Reading the interface between a minibinder and papillomavirus E6

The target, protein E6 from Firstpapillomavirinae: MDDPEDVWKDYSFLSTCPCRFCSARLSRLDLVGFRDKKWRLIWRNGRPFAACAACVRALLFIERTTYPTVWKSIKQVEELEGKPICKIHVTCTYCGCVLGKDELLLKAWEGRSLRRVRNRWCGSCFDCNHPDPDPEAKTSGKYHAEGETSESES

The starting design, a 65-residue minibinder: MDELELVREFLIDMLQFAAELRGGSFDETLELIEEELEKNDEKIKELIRIFKKFFPHVFDGLFRE

Co-folded model of the target and the binder:
Amino acid sequence: MDDPEDVWKDYSFLSTCPCRFCSARLSRLDLVGFRDKKWRLIWRNGRPFAACAACVRALLFIERTTYPTVWKSIKQVEELEGKPICKIHVTCTYCGCVLGKDELLLKAWEGRSLRRVRNRWCGSCFDCNHPDPDPEAKTSGKYHAEGETSESES
Amino acid sequence: MDELELVREFLIDMLQFAAELRGGSFDETLELIEEELEKNDEKIKELIRIFKKFFPHVFDGLFRE
């Protein structure tokens, strides 16, 4: 029985899986991106499919324009998930990459909010560097530690 | 099956694939979005226009080109 995580580690098998949406074979860059994003293969009628980077951008666009978006501050996200932001799975709104620890910590330090789309948290990664429409992130940010500071300092 | 219906079915499949692609579980809101797409032909026409302009490779694949 194949574990989806095990499958994405095997470039030779992944390279045989066409993009579900444009039917093209994944380019070398698509294969690297698919593996690095830890995407799972999807099976239809016993056939495996992946998604190329361009189609991932299209599907993420469709998803965020058809599903409601809910904005939460980093503190609220941590409360909802019960863990610190650097341990929460967050993907890029625009390319789908998994945001790294440094990206998440910077967003927390800047007082950024994340958006909830469908069943995932997302924000812009360093490479996309998109100015998210963020109704709560108005200033250069500060991060307030939970439980130790009861009042705003500035 | 006309072009609007074909695109509507493709979009529903795309949204389901996106959840499965990321290892997500069932999304209870998919049924609500499916219902909205069925009654909103203007949304579908706008998405066709956007796909043809910004994501043409996806739209061509939908019609096997």

The site centers on a target helix carrying L59, F61 and I62, with F21, W39 and I42 adding nonpolar surface and R20, R44, R118 and R120 supplying positive charge. The starting design meets it mainly through its first helix, helped by the later ones. All structures and outcomes here are computed rather than measured, so every effect on binding is a prediction untested by experiment. Mutation positions refer to the binder, and each mutant is built on and compared with the best design so far.

1. With F to M at position 10, L to F at position 21 and L to A at position 30, the mutant scores far below the starting design. No reliable pose emerges. Binder L21 had nestled among target F34, W39 and I42 while hydrogen bonding to R40, backbone to backbone. A ring may fit badly there, but the other mutations also alter residues that touched target F21 and, faintly, Y67.

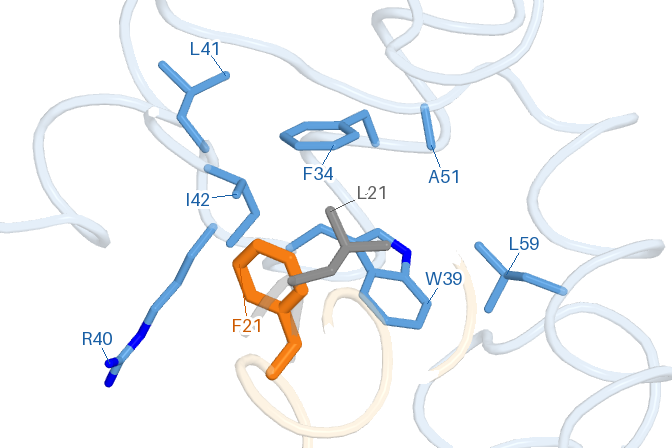
L to F at position 21, laid onto the earlier pose near target F34, W39 and I42, with the old side chain gray, the new one orange and target residues blue. Only one of the repeated predictions is pictured each time, with dashes for its possible hydrogen bonds; only those that persist from model to model count as bonds in the text.

2. G to F at position 24 scores above the starting design. The loop glycine had no lasting contact, whereas phenylalanine lies against target R118 and R120. Arginine offers a flat charged group and a greasy stem, both good partners for an aromatic ring, which probably explains the gain. This mutant becomes the best design so far.

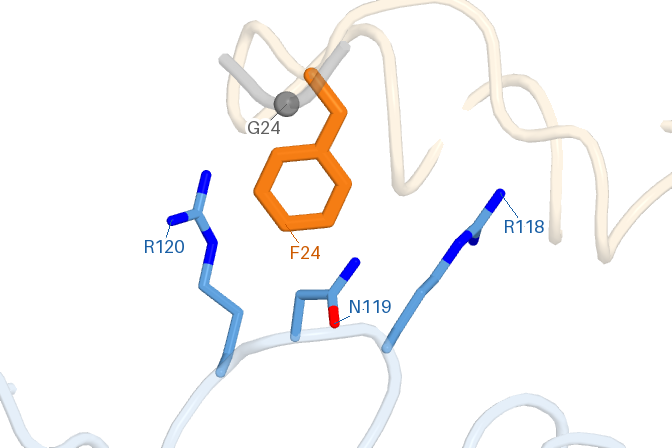
G to F at position 24, beside target R118, N119 and R120.

3. Combining F to G at position 17, K to L at position 43 and I to K at position 50 gives a mutant that scores above the best design so far. Position 17 gives up most of its packing on target R20, F21, I42 and R44, position 43 loses a hydrogen bond to T65, and position 50 still touches F61. Meanwhile, binder D13 gains salt bridges to target R20 and R44. Removing the ring may let the first helix settle closer, though no single mutation can take the credit. All three are carried forward.

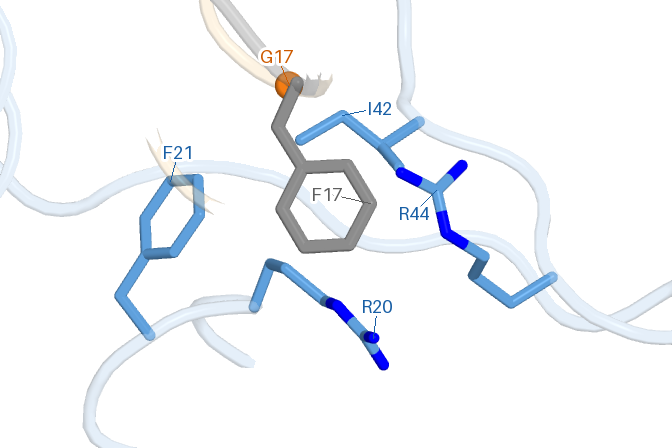
F to G at position 17, near target R20, F21, I42 and R44.

4. The next mutant carries L to R at position 21, F to Y at position 24 and D to L at position 27, and it scores far below the best design so far. Its placement on the target is uncertain. Arginine brings charge to a position that had nonpolar neighbors, and leucine cannot reproduce the aspartate's hydrogen bond to target Y67 or salt bridge to R118. Either could be costly, and the tyrosine's role is unresolved.

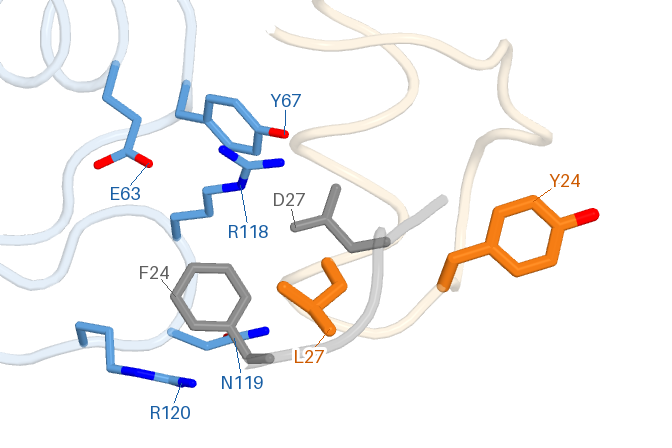
D to L at position 27 and F to Y at position 24, laid onto the earlier pose near target Y67, R118 and R120.

5. R to K at position 22, L to N at position 47 and F to G at position 55 together score below the best design so far. The binder adopts a different pose. Lysine keeps the charge but neither the salt bridge to target E63 nor the packing on W39. Asparagine touches target I62, while glycine abandons the ring's contacts with R57, A58 and F61. Losing grip at two separate places may explain the move.

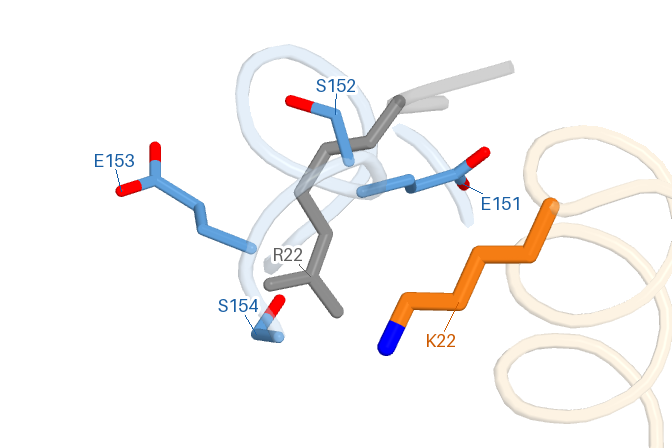
R to K at position 22, with the old binder laid onto the new pose near target E151, S152, E153 and S154.

6. A mutant with E to Q at position 20, L to R at position 21 and I to V at position 33 scores far below the best design so far. The model cannot place it with confidence. Glutamine lacks the charge that paired with target R44, and valine shortens a side chain that rested on T66 and Y67. Every mutant replacing binder L21 has lost a dependable pose, which suggests the leucine matters, although it is never changed alone.

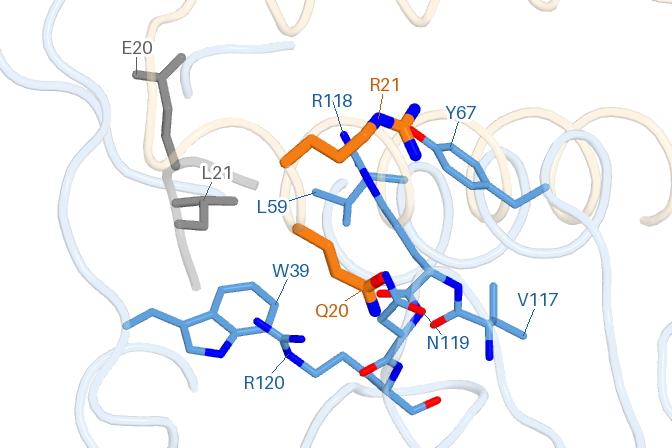
L to R at position 21 and E to Q at position 20, laid onto the earlier pose, with target W39, L59, Y67 and R118 among the residues drawn.

7. On its own, L to Q at position 32 scores far below the best design so far. Neither residue keeps contact with the target, so any effect is presumably indirect. Nearby, binder E28 picks up target Y67 and R118, while binder R22 loses its packing on W39 and binder F24 leaves R118. The second helix may be sitting differently.

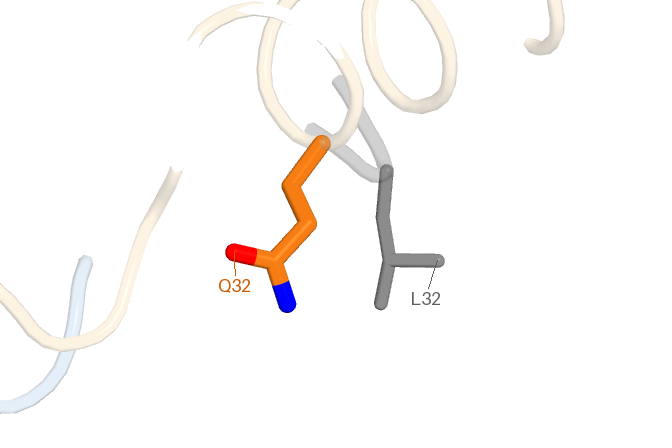
L to Q at position 32, with the old binder laid onto the new pose and no target residue close enough to draw.

8. With M to E at position 14, Q to E at position 16 and A to L at position 18, the mutant scores above the best design so far. The pose shifts. Position 14 lets go of target A58 and L59 but keeps F21 and forms a salt bridge with R20. Position 16, which had only grazed target R44, pairs with R118. Leucine at 18 extends alanine's contact with target L59 to L60. Matching acids to arginines and leucine to leucines plausibly outweighs the packing lost by binder F10, L11 and L15. The three mutations, whose shares cannot be separated, are all kept.

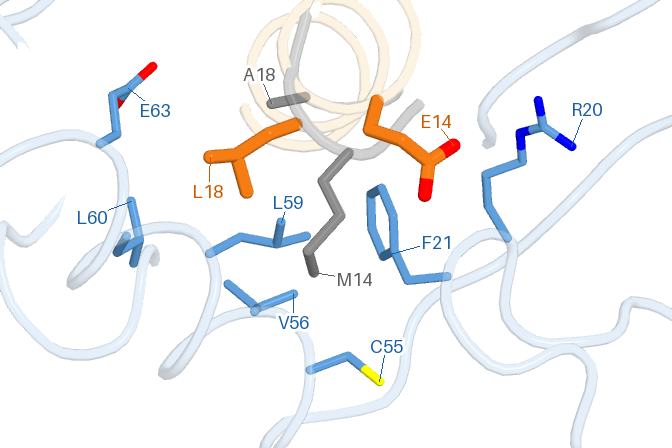
M to E at position 14 and A to L at position 18, near target R20, F21, L59 and L60.

9. L to Q at position 32, now on this new background, scores far below the best design so far. The position still makes no steady target contact, and binder E34 loses its salt bridge to target R120. That suggests a small disturbance of the second helix, but hardly accounts for so large a drop.

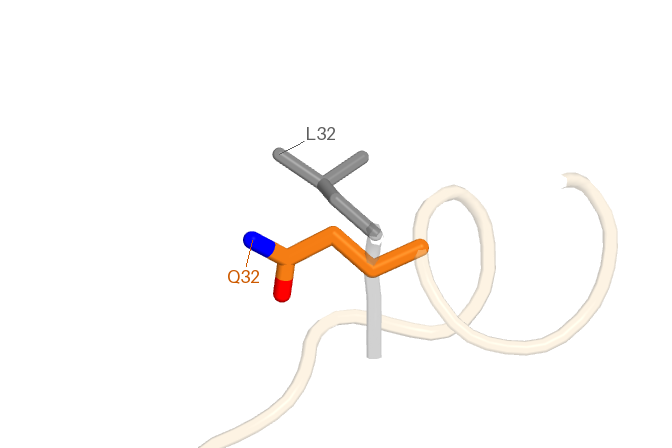
L to Q at position 32, with the old binder laid onto the new pose and no target residue within drawing range.

10. The combination of L to F at position 15, F to M at position 51 and F to Y at position 54 scores below the best design so far. Position 15 trades target Y67 and R118 for L59 and E63, and binder E38 also loses Y67 and R118. Methionine at 51 keeps target L59 but misses I62, while tyrosine retains the contacts at 54. The contacts point toward positions 15 and 51.

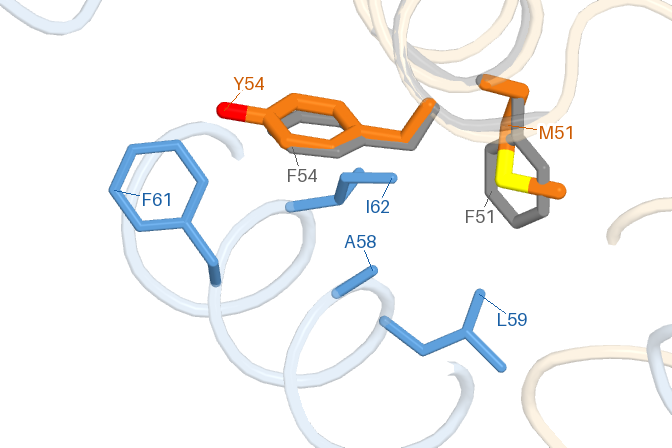
F to Y at position 54 and F to M at position 51, by target A58, L59, F61 and I62.

11. L to Q at position 32, I to V at position 48 and F to V at position 55 leave the mutant scoring about level with the best design so far, which stays in place. Positions 32 and 48 have no steady target contact. Valine at 55 retains only L59 of the ring's target partners, but binder H57 and V58 reach target C22 and F21, perhaps compensating. The contacts do not explain why glutamine at 32 is tolerated here.

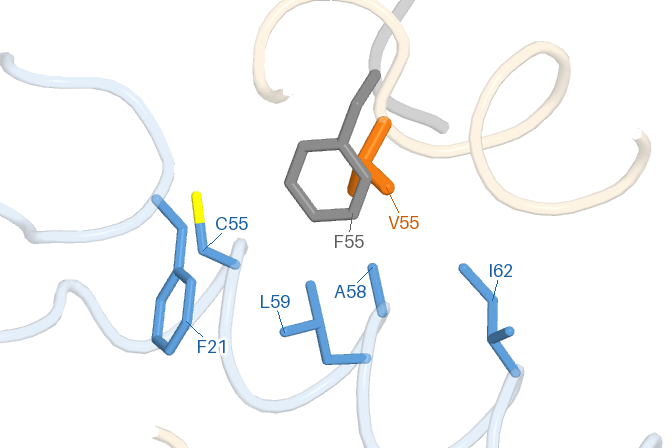
F to V at position 55, near target F21, C55, A58, L59 and I62.

12. F to Y at position 54, made alone, scores about the same as the best design so far and is not kept. Both rings rest on target A58, F61 and I62, so the added hydroxyl appears neither to help nor to interfere. This makes it an unlikely cause of the drop in mutant 10.

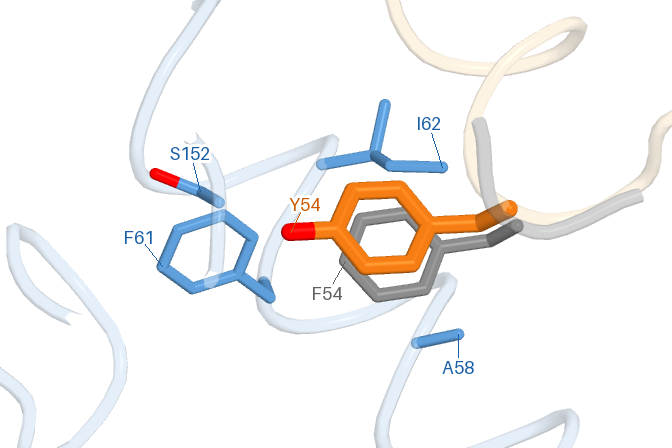
F to Y at position 54, with target A58, F61, I62 and S152.

13. The single mutation L to A at position 47 scores far below the best design so far. Leucine packed against target T66 and Y67, whereas alanine only brushes I62 and T66. Binder F55 also loses target I62. A methyl group is probably too short to support the third helix here, and new contacts elsewhere do not make up for it.

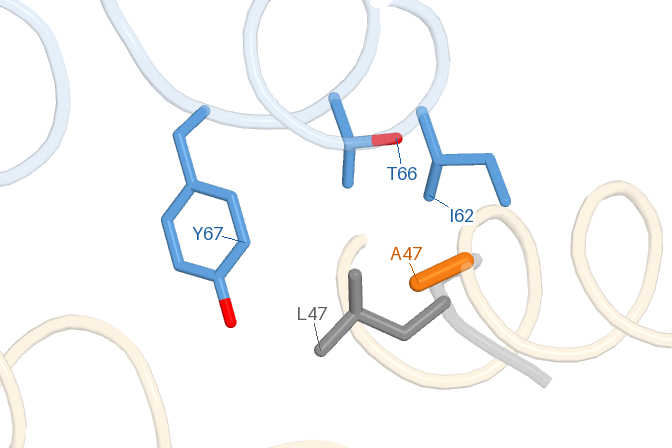
L to A at position 47, beside target I62, T66 and Y67.

14. Changing L to Q at position 18, I to T at position 33 and F to M at position 55 yields a mutant that scores far below the best design so far. Glutamine hydrogen bonds to target E63 and touches F21 and L59, but loses L60. Threonine drops a faint contact with target N119, while methionine keeps the ring's partners. Binder D13, E14 and E20 each lose a contact too. A polar group on the leucine patch may unsettle the first helix, though this mutation is not isolated.

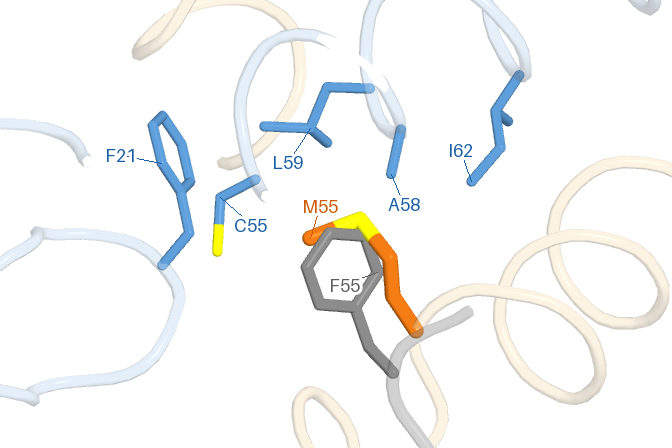
F to M at position 55, near target F21, C55, A58, L59 and I62.

15. E to G at position 14, F to M at position 51 and F to V at position 54 score far below the best design so far. Glycine forfeits the salt bridge to target R20, and methionine only skims I62. Valine keeps the same target neighbors with a smaller surface. Binder E16 also loses its pairing with target R118, so weaker charge pairing and thinner packing may both contribute.

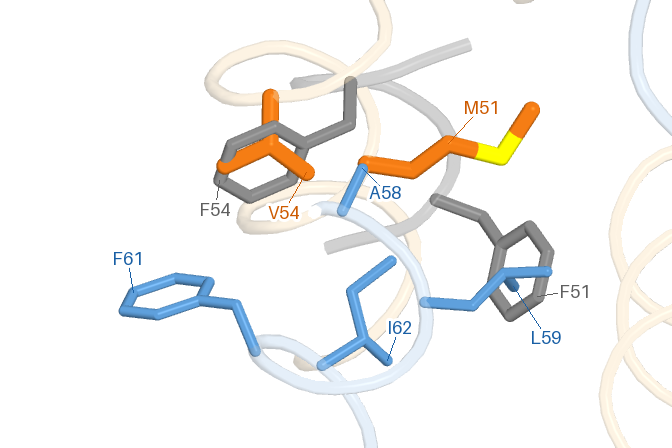
F to V at position 54 and F to M at position 51, by target A58, L59, F61 and I62.

16. Taken alone, I to T at position 33 scores below the best design so far. Isoleucine had little contact with target N119, and threonine gains a hydrogen bond to R118. However, the neighboring binder E34 loses its salt bridges to target R118 and R120. The new bond seems a poor exchange for those charge pairs.

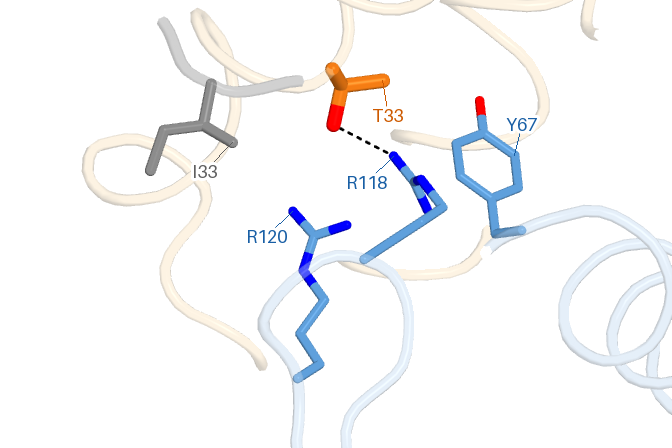
I to T at position 33, with the old binder laid onto the new pose near target Y67, R118 and R120.

17. F to M at position 51, by itself, scores far below the best design so far. Phenylalanine packed on target L59 and I62, but methionine holds no steady contact. Binder D13 and E14 also lose salt bridges to target R44 and R20, respectively. The rigid ring may brace the whole pose in a way a flexible chain cannot. This fits the declines of mutants 10 and 15, in which methionine also packs less well.

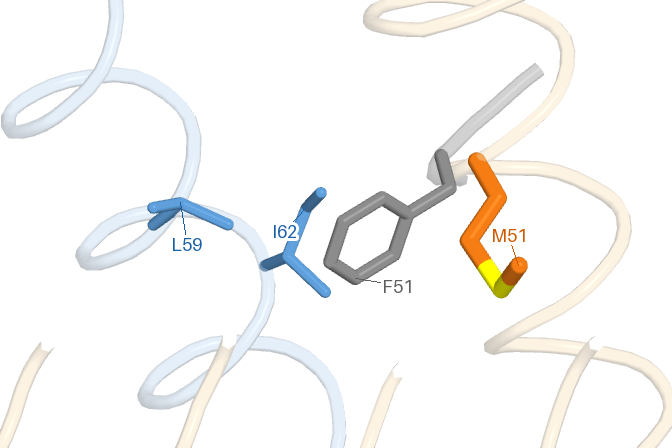
F to M at position 51, beside target L59 and I62.

The best design overall is mutant 8, which adds its mutations to those of mutants 2 and 3. It scores far above the starting design, and its interface is predicted with confidence.

Its sequence: MDELELVREFLIDELEGLAELRGFSFDETLELIEEELEKNDELIKELIRKFKKFFPHVFDGLFRE

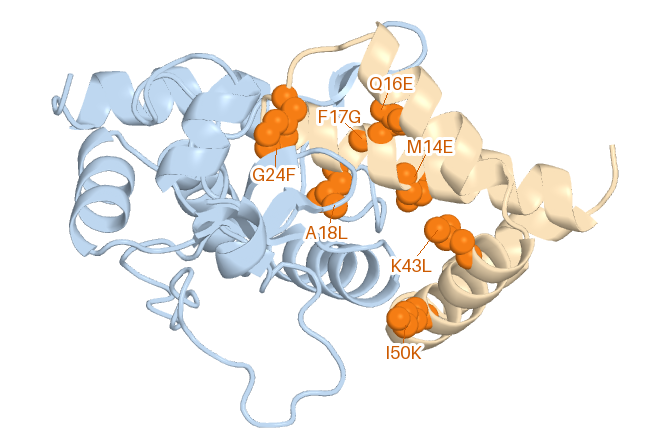
The whole final complex, with the target pale blue, the binder pale orange and side chains that differ from the start as orange spheres.

The predictions favor a binder that covers the target's nonpolar helix face with substantial side chains. The clearest cases are binder F51 on target L59 and I62, and binder L47 on T66 and Y67. A ring at position 24 also helps, lying in the final pose against target H89, T91 and R120. Binder L21, among target F34, W39 and I42, and binder L18, on L59 and L60, look important too, though the evidence comes from combined mutations. Position 54 accepts phenylalanine or tyrosine, and position 55 tolerates valine in one combination.

Around this packing, the models favor acids at binder positions 13, 14, 16, 20, 34 and 38, facing target R20, R44, R118 and R120. Binder R22 supplies the opposite charge for target E63, and position 17 needs no bulky side chain.

For predicted binding, the changes to avoid are alanine at 47, methionine at 51, threonine at 33 and, less certainly, replacing the leucines at 18 and 21. Leucine is also the safer choice at 32, even though it makes no steady contact with the target.